# Side-chain swaps in a minibinder against BlaI

The target is the transcriptional regulator BlaI from Actinomycetota, possibly a single domain of the protein. Its site combines a partly hydrophobic helical surface with neighbouring strands and a loop rich in charged residues.

Target sequence: MRRMNGLGDLERAVMDTLWASPTPQTVRQVHEALSRDRSLAYTTVMTVLQRLAKKNLVTQIRDDRAHKYVPTHPREDLVASLMVDALSEADAPGSRHAALVSFVGRVGADEAEALRNALDELEAARGSSDTR

Starting minibinder, 75 residues: SRLSLEQFERFLELLKERKPEHEAEFKEVLDFFKEKIKKAKSAEEKDDYMVYLFEYFEPFVADNGLEDIAEEVRN

Predicted complex (target, then binder):
């Protein structure tokens, strides 16, 4: 099953570097970070960043001196996408609901509270929009 | 300030003549970008590759003590 976000090893390493970085990164900065652990050509890192930009996983910030890259979405969005994909494995009416109930029963108290708060915020936003 | 491809070519020639221990690395990078620029479909894409090449160039010059050669090709 190839449901691991569709990223190759080096693509994942680049994304991890960008997610760990508090500021937009140049090709050189990503290359330096990754070269601590492995021998990599500068042009290989540049090519991977361009491919990730084509996939909309990174966003290029154009600059006359050196383009910079940020993750298009936080790491949490990738995780959420994987969770939704896993939920879509439910193929019968009502089985998505049962999978969600089972999931909630397995999370810790902190995650359950976070879910409840997120649902409350979502319903508040929908109610405000609907009453207008 | 950024260099043109012609200035980068001249830099490579001076490396070959004066600092041949650095030629192989720079030639590999320059050849890669020349090929990408040759295949580029727009002026914006060509400019992006020129920016990447310059981003590589600055620390390459500084790390290897090549400032005299770099300044020479600017003139």
């Amino acid at each position: 099953m190839r449901r691991m976000n569709g990223l190759g090893d080096l693509e994942r390493a680049v994304m991890d570097t960008l997610w760990a970085s508090p500021t937009p990164q140049t090709v050189r900065q990503v290359h330096e970070a990754l070269s601590r652990d492995r021998s990599l050509a500068y042009t290989t890192v540049m090519t991977v960043l361009q491919r990730l930009a084509k996939k909309n996983l990174v966003t290029q910030i154009r600059d006359d001196r050196a383009h910079k890259y940020v993750p298009t979405h936080p790491r949490e969005d990738l995780v959420a996408s994987l969770m939704v994909d896993a939920l879509s494995e439910a193929d019968a009416p009502g089985s998505r609901h049962a999978a969600l109930v089972s999931f909630v029963g397995r999370v810790g108290a902190d995650e359950a509270e976070a879910l409840r708060n997120a649902l409350d915020e979502l319903e508040a936003a929908r109610g405000s929009s609907d009453t207008r | 300030s950024r260099l043109s491809l012609e200035q980068f070519e001249r830099f490579l020639e001076l490396l070959k003549e004066r600092k041949p221990e650095h030629e192989a690395e720079f030639k590999e990078v320059l050849d890669f970008f020349k090929e990408k620029i040759k295949k580029a479909k727009s002026a914006e894409e060509k400019d992006d590759y020129m920016v990447y090449l310059f981003e590589y160039f600055e620390p390459f010059v500084a790390d290897n003590g090549l400032e005299d050669i770099a300044e020479e090709v600017r003139n």

The target's helices contribute V27, R28, Y42, T43, M46 and Q50, its strands Q60 and Y69, and its loops T26 and R62 through H67. The binder lays helix 3 across this surface, supported by helix 2. All structures and effects on binding described here come from computation, and none has been measured. Each variant is made from the baseline, the best design so far, and compared with it. Swaps always refer to binder residues.

## 1. D48N

Binder D48, in helix 3, forms a salt bridge with target R62 and a hydrogen bond with target H67. The swap to asparagine is expected to hurt. No reliable pose emerges, but losing the charge that pairs with the arginine is a plausible cause.

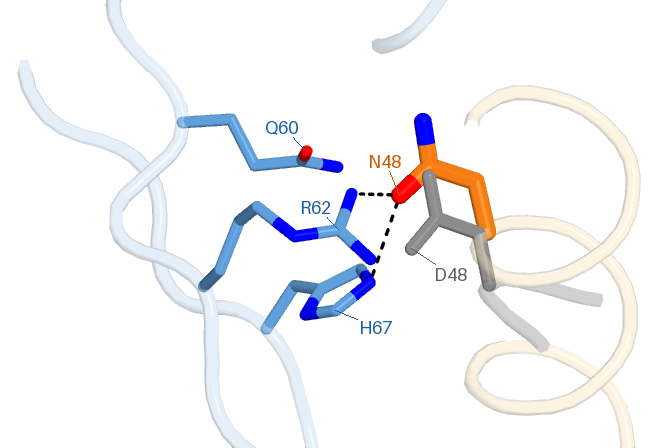
D48N, with the old side chain in gray, the new one in orange, and target Q60, R62 and H67 in blue. Only one of the repeated predictions is pictured each time, with dashes for its possible hydrogen bonds; the text goes by what most predictions agree on, which may be fewer bonds.

## 2. Y49S

Binder Y49, in helix 3, rests against target M46 and Q50. Serine is expected to make little difference and is not kept. The variant's placement is uncertain, though the outcome suggests that this ring is dispensable.

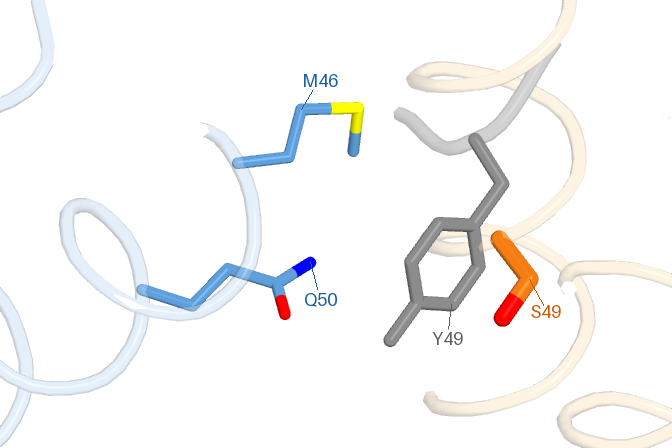
Y49S beside target M46 and Q50.

## 3. Y52F

Binder Y52, in helix 3, nestles among target V27, M46, Q50, H67 and Y69, and hydrogen-bonds to target Q60 and Y69. Removing its hydroxyl is expected to help greatly, and this variant becomes the baseline. Phenylalanine keeps the packing and a backbone hydrogen bond to target Y42. The hydroxyl's bonds may not have repaid the cost of removing it from water.

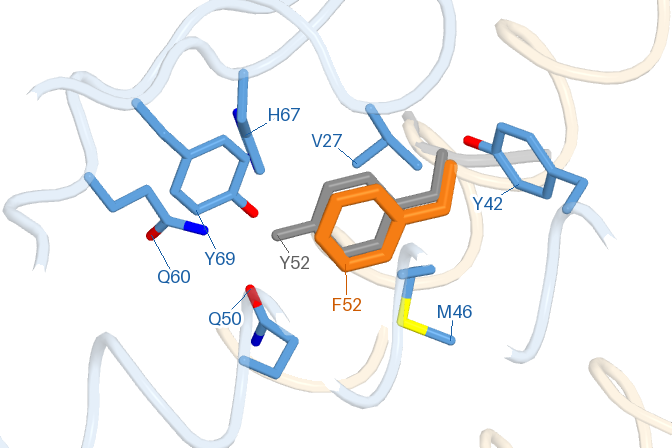
Y52F among target V27, Y42, M46, Q50, Q60, H67 and Y69.

## 4. Y56S

Binder Y56, one helical turn further on, lies against target Y42. Serine here is expected to hurt badly. It still reaches Y42, but binder F33 loses its contact with that ring, and binder E55 its hydrogen bond to target T26. The large aromatic probably supports the surrounding interface.

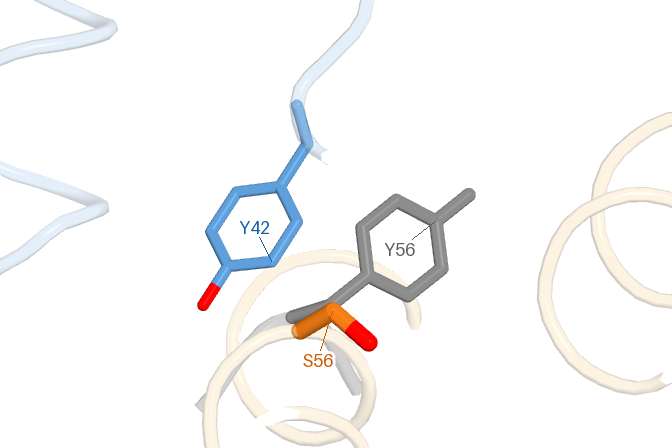
Y56S next to target Y42.

## 5. E28G and E44Q

Binder E28, in helix 2, has no lasting target contact, while binder E44, in helix 3, forms a salt bridge with target R62. Together the swaps are expected to help, and both enter the baseline. G28 stays off the interface, and Q44 touches R62 without the salt bridge. These contacts do not explain the gain, and neither swap can be credited alone.

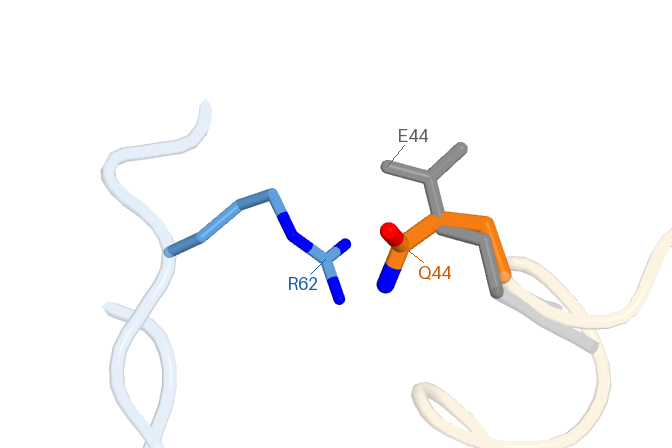
E44Q next to target R62.

## 6. F33L and F54Y

Binder F33, in helix 2, covers target Y42, T43 and M46, whereas binder F54, in helix 3, has no consistent partner. The pair is expected to hurt. L33 retains only M46, although Y54 now meets target R65 and binder V29 meets target T43. Reduced coverage of the target helix may be responsible, but this variant does not separate the swaps.

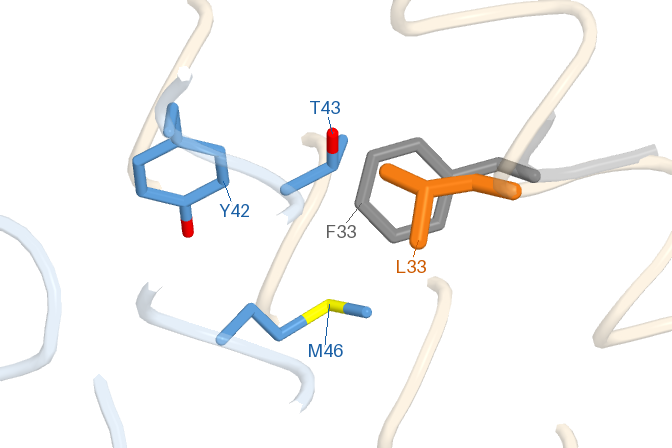
F33L facing target Y42, T43 and M46.

## 7. E55P and E58A

In helix 3, binder E55 hydrogen-bonds to target T26 and Y42 and to the backbone of target V27 and R28, while binder E58 forms a salt bridge with target R65. Replacing both is expected to hurt severely. The complex cannot be modelled with confidence. The loss of both carboxylates may contribute, as may proline's tendency to distort helices.

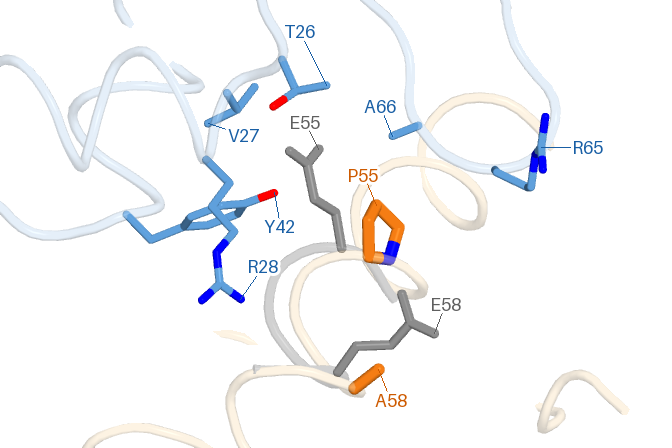
E55P and E58A with target T26, V27, R28, Y42, R65 and A66.

## 8. F52H and E55Y

Binder F52 fills the pocket around target V27 and M46, and binder E55 holds the polar network beside target T26. This combination is expected to hurt a great deal, and it yields no dependable pose. Histidine is probably too polar for the pocket, and tyrosine is unlikely to reproduce a carboxylate's hydrogen bonds.

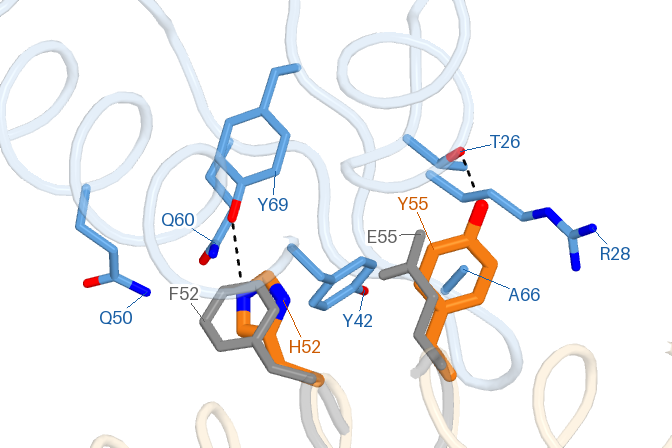
F52H and E55Y with target T26, R28, Y42, Q50, Q60, A66 and Y69.

## 9. F52D and E55G

These swaps remove the same pocket-filling ring and hydrogen-bonding carboxylate from the binder. The change is expected to hurt. D52 contacts only target M46 and H67, and G55 merely grazes target R65 and A66. Elsewhere, binder D47 loses its salt bridge with target R62, while binder D63 gains one with target R28. Such new contacts may partly cushion the loss of packing and hydrogen bonds.

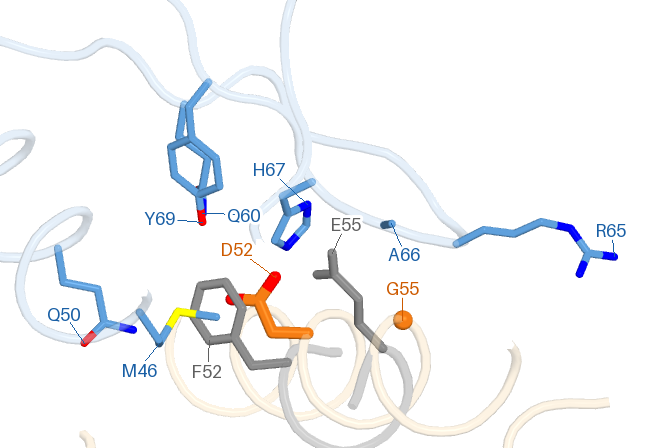
F52D and E55G with target M46, Q50, Q60, R65, A66, H67 and Y69.

## 10. P59G

Binder P59, in helix 3, only brushes target R28. Glycine is expected to help and joins the baseline. Its own contact is equally faint, but binder R2 gains a hydrogen bond to the backbone of target D64, and binder F54 settles against target R65. Binder E55 gives up its bond to the backbone of target V27. The benefit is probably indirect, with the helix seating differently once the rigid proline is gone.

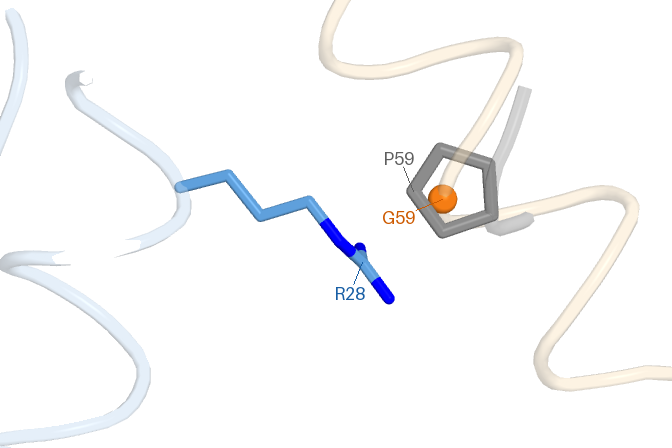
P59G near target R28.

## 11. Q44E

Binder Q44 leans on target R62. Restoring glutamate is expected to leave binding about the same, so glutamine stays. The salt bridge returns with no evident net benefit. This hints that the gain in variant 5 owed more to E28G, although that swap is not tested alone.

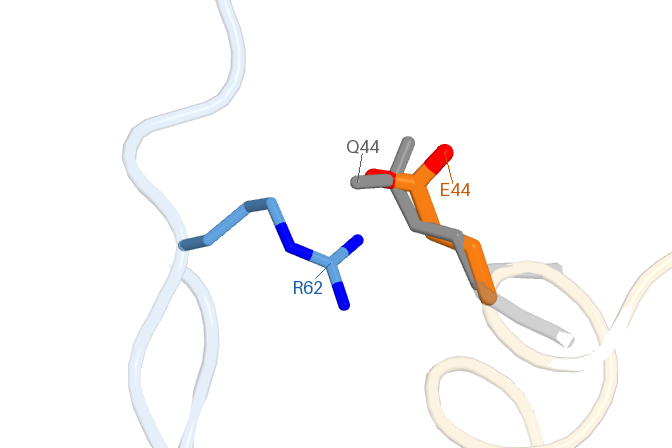
Q44E beside target R62.

## 12. F52D

Binder F52 is surrounded by target V27, M46, Q50, H67 and Y69. Aspartate on its own is expected to hurt greatly. It keeps only M46, and the backbone hydrogen bond to target Y42 disappears. A short, charged side chain probably underfills the pocket and is costly to bury. The penalty is larger than in variant 9, though the baselines differ.

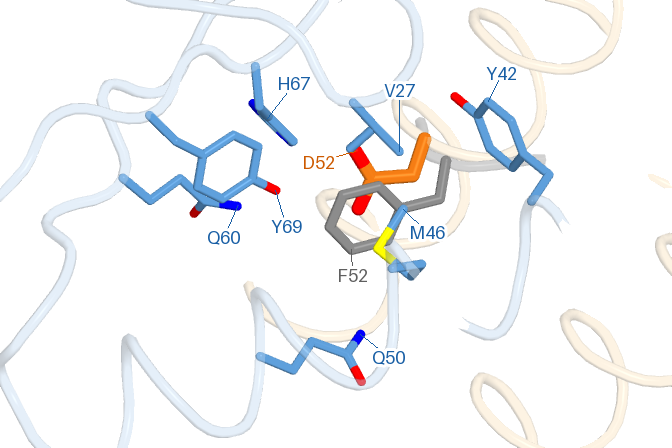
F52D among target V27, Y42, M46, Q50, Q60, H67 and Y69.

## 13. F52Y and E55D

Binder F52 occupies the pocket, while binder E55 hydrogen-bonds to target T26, Y42 and the R28 backbone. The pair is expected to have little net effect and is not adopted. Y52 regains its bonds to target Q60 and Y69, and D55 loses T26 but forms a salt bridge with R28. Given variant 3, aspartate may be offsetting a cost of the hydroxyl, but its effect is not isolated.

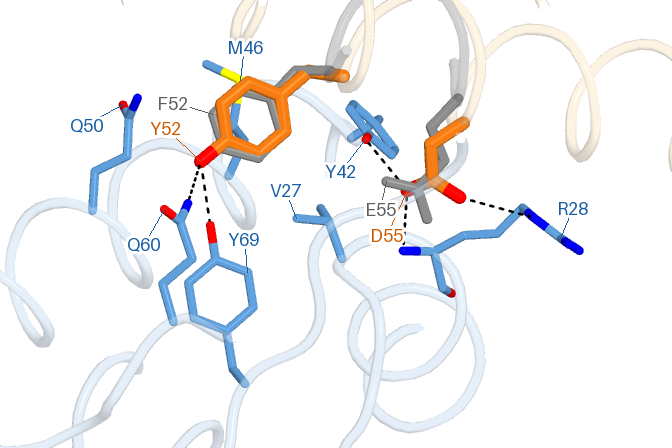
F52Y and E55D with target V27, R28, Y42, M46, Q50, Q60 and Y69.

## 14. D48T

Binder D48 pairs its charge with target R62 and hydrogen-bonds to target H67. Threonine is expected to hurt sharply. It offers R62 a hydrogen bond in place of the salt bridge, and touches H67 without bonding to it. Together with D48N, this suggests that the position needs its negative charge.

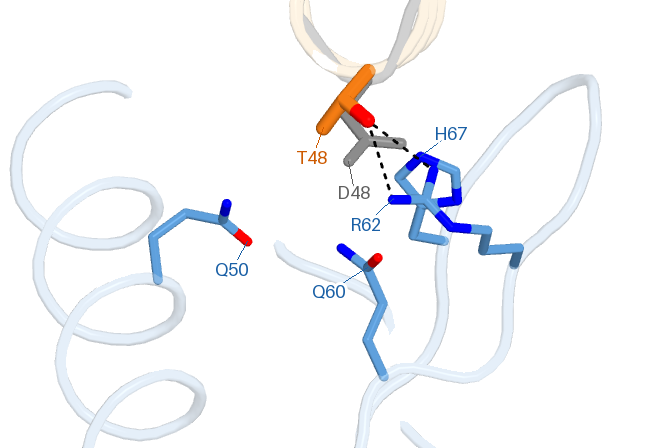
D48T with target Q50, Q60, R62 and H67.

## 15. F54Y

Binder F54 now lies along target R65. Adding a hydroxyl is expected neither to help nor to hurt, and the baseline stands. Tyrosine keeps the same contact. This points to F33L as the likelier liability in variant 6, although the baseline has since changed.

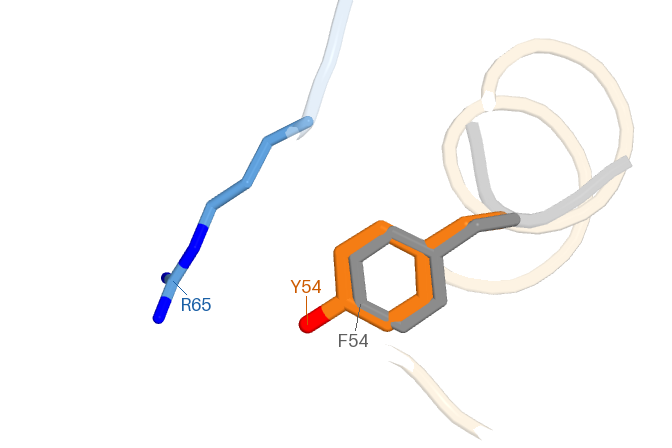
F54Y beside target R65.

## 16. F33A and Y56E

Binder F33 sits against target T43 and M46, and binder Y56 against target Y42. Swapping out both rings is expected to hurt badly. A33 no longer holds any target contact, while E56 still touches Y42 and adds a salt bridge with target R28. The new charge pair apparently cannot make up for the lost aromatic packing, though each swap's share is unknown.

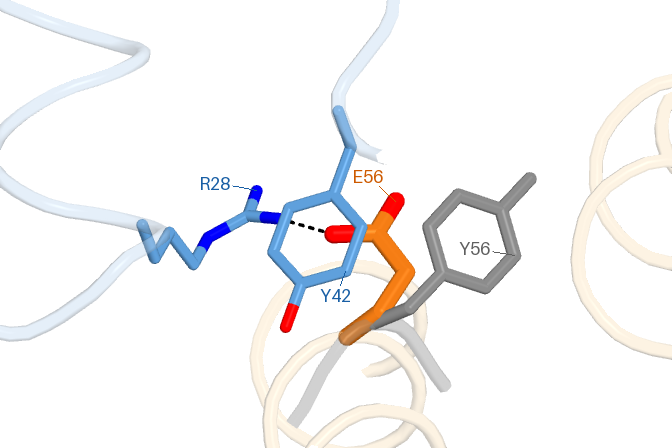
Y56E with target R28 and Y42.

## 17. F54L

The ring of binder F54 contacts target R65. Leucine is expected to change little and is not carried forward. It only skims target D64 and R65, while binder R2 gains a salt bridge with target D64. An aromatic side chain seems optional here.

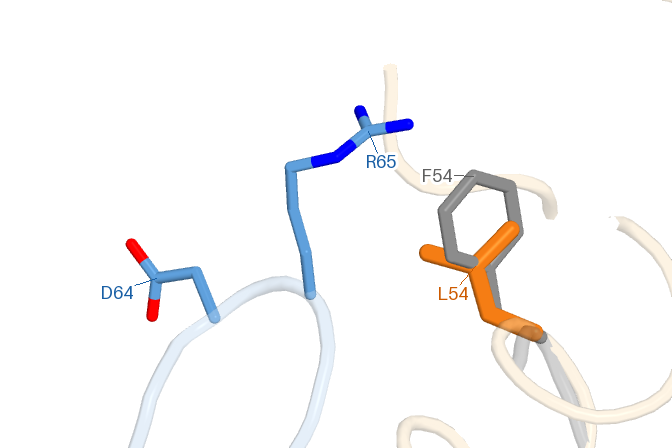
F54L near target D64 and R65.

## 18. Q44R

Binder Q44 rests on target R62. With arginine, binding is expected to stay much the same, and the baseline is retained. R44 keeps the contact despite bringing like charges together. Acidic, neutral and basic residues thus fare alike here, perhaps because water screens their charges.

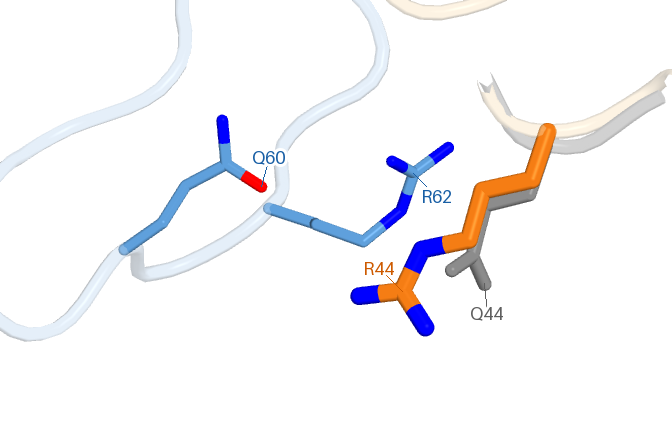
Q44R beside target Q60 and R62.

## Final design and what the target favors

The best design is variant 10, which carries E28G, E44Q, Y52F and P59G. Together these swaps are expected to help greatly relative to the start, and the interface is predicted with confidence.

Final sequence: SRLSLEQFERFLELLKERKPEHEAEFKGVLDFFKEKIKKAKSAQEKDDYMVFLFEYFEGFVADNGLEDIAEEVRN

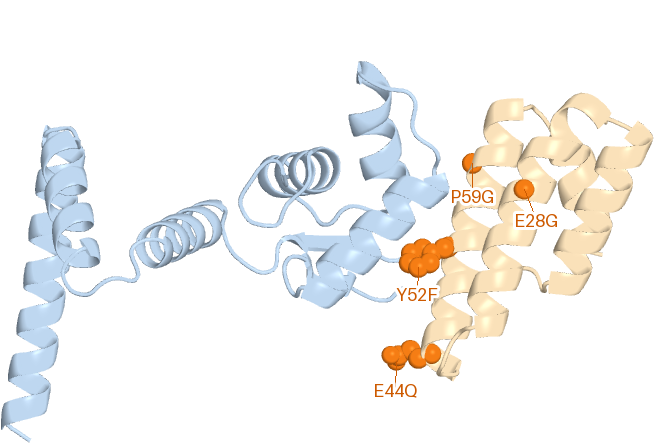
The final complex, with the target in pale blue, the binder in pale orange and the side chains that differ from the start as orange spheres.

The predictions favor a binder anchored by phenylalanine at position 52, in the pocket lined by target V27, M46, Q50, H67 and Y69, and by aspartate at 48, between target R62 and H67. They also favor a large aromatic at 56, against target Y42. Paired swaps suggest, less directly, an aromatic at 33 over target T43 and M46, and an acidic residue at 55 near target R28 and Y42.

Binder positions 44 and 54, and less certainly 49, tolerate the alternatives tried, and glycine is preferred to proline at 59. The predictions argue against putting aspartate in the pocket, neutralizing position 48, or trading the rings at 33 and 56 for smaller or charged side chains. An extra hydrogen bond or salt bridge is no guarantee of better predicted binding, especially when it costs packing.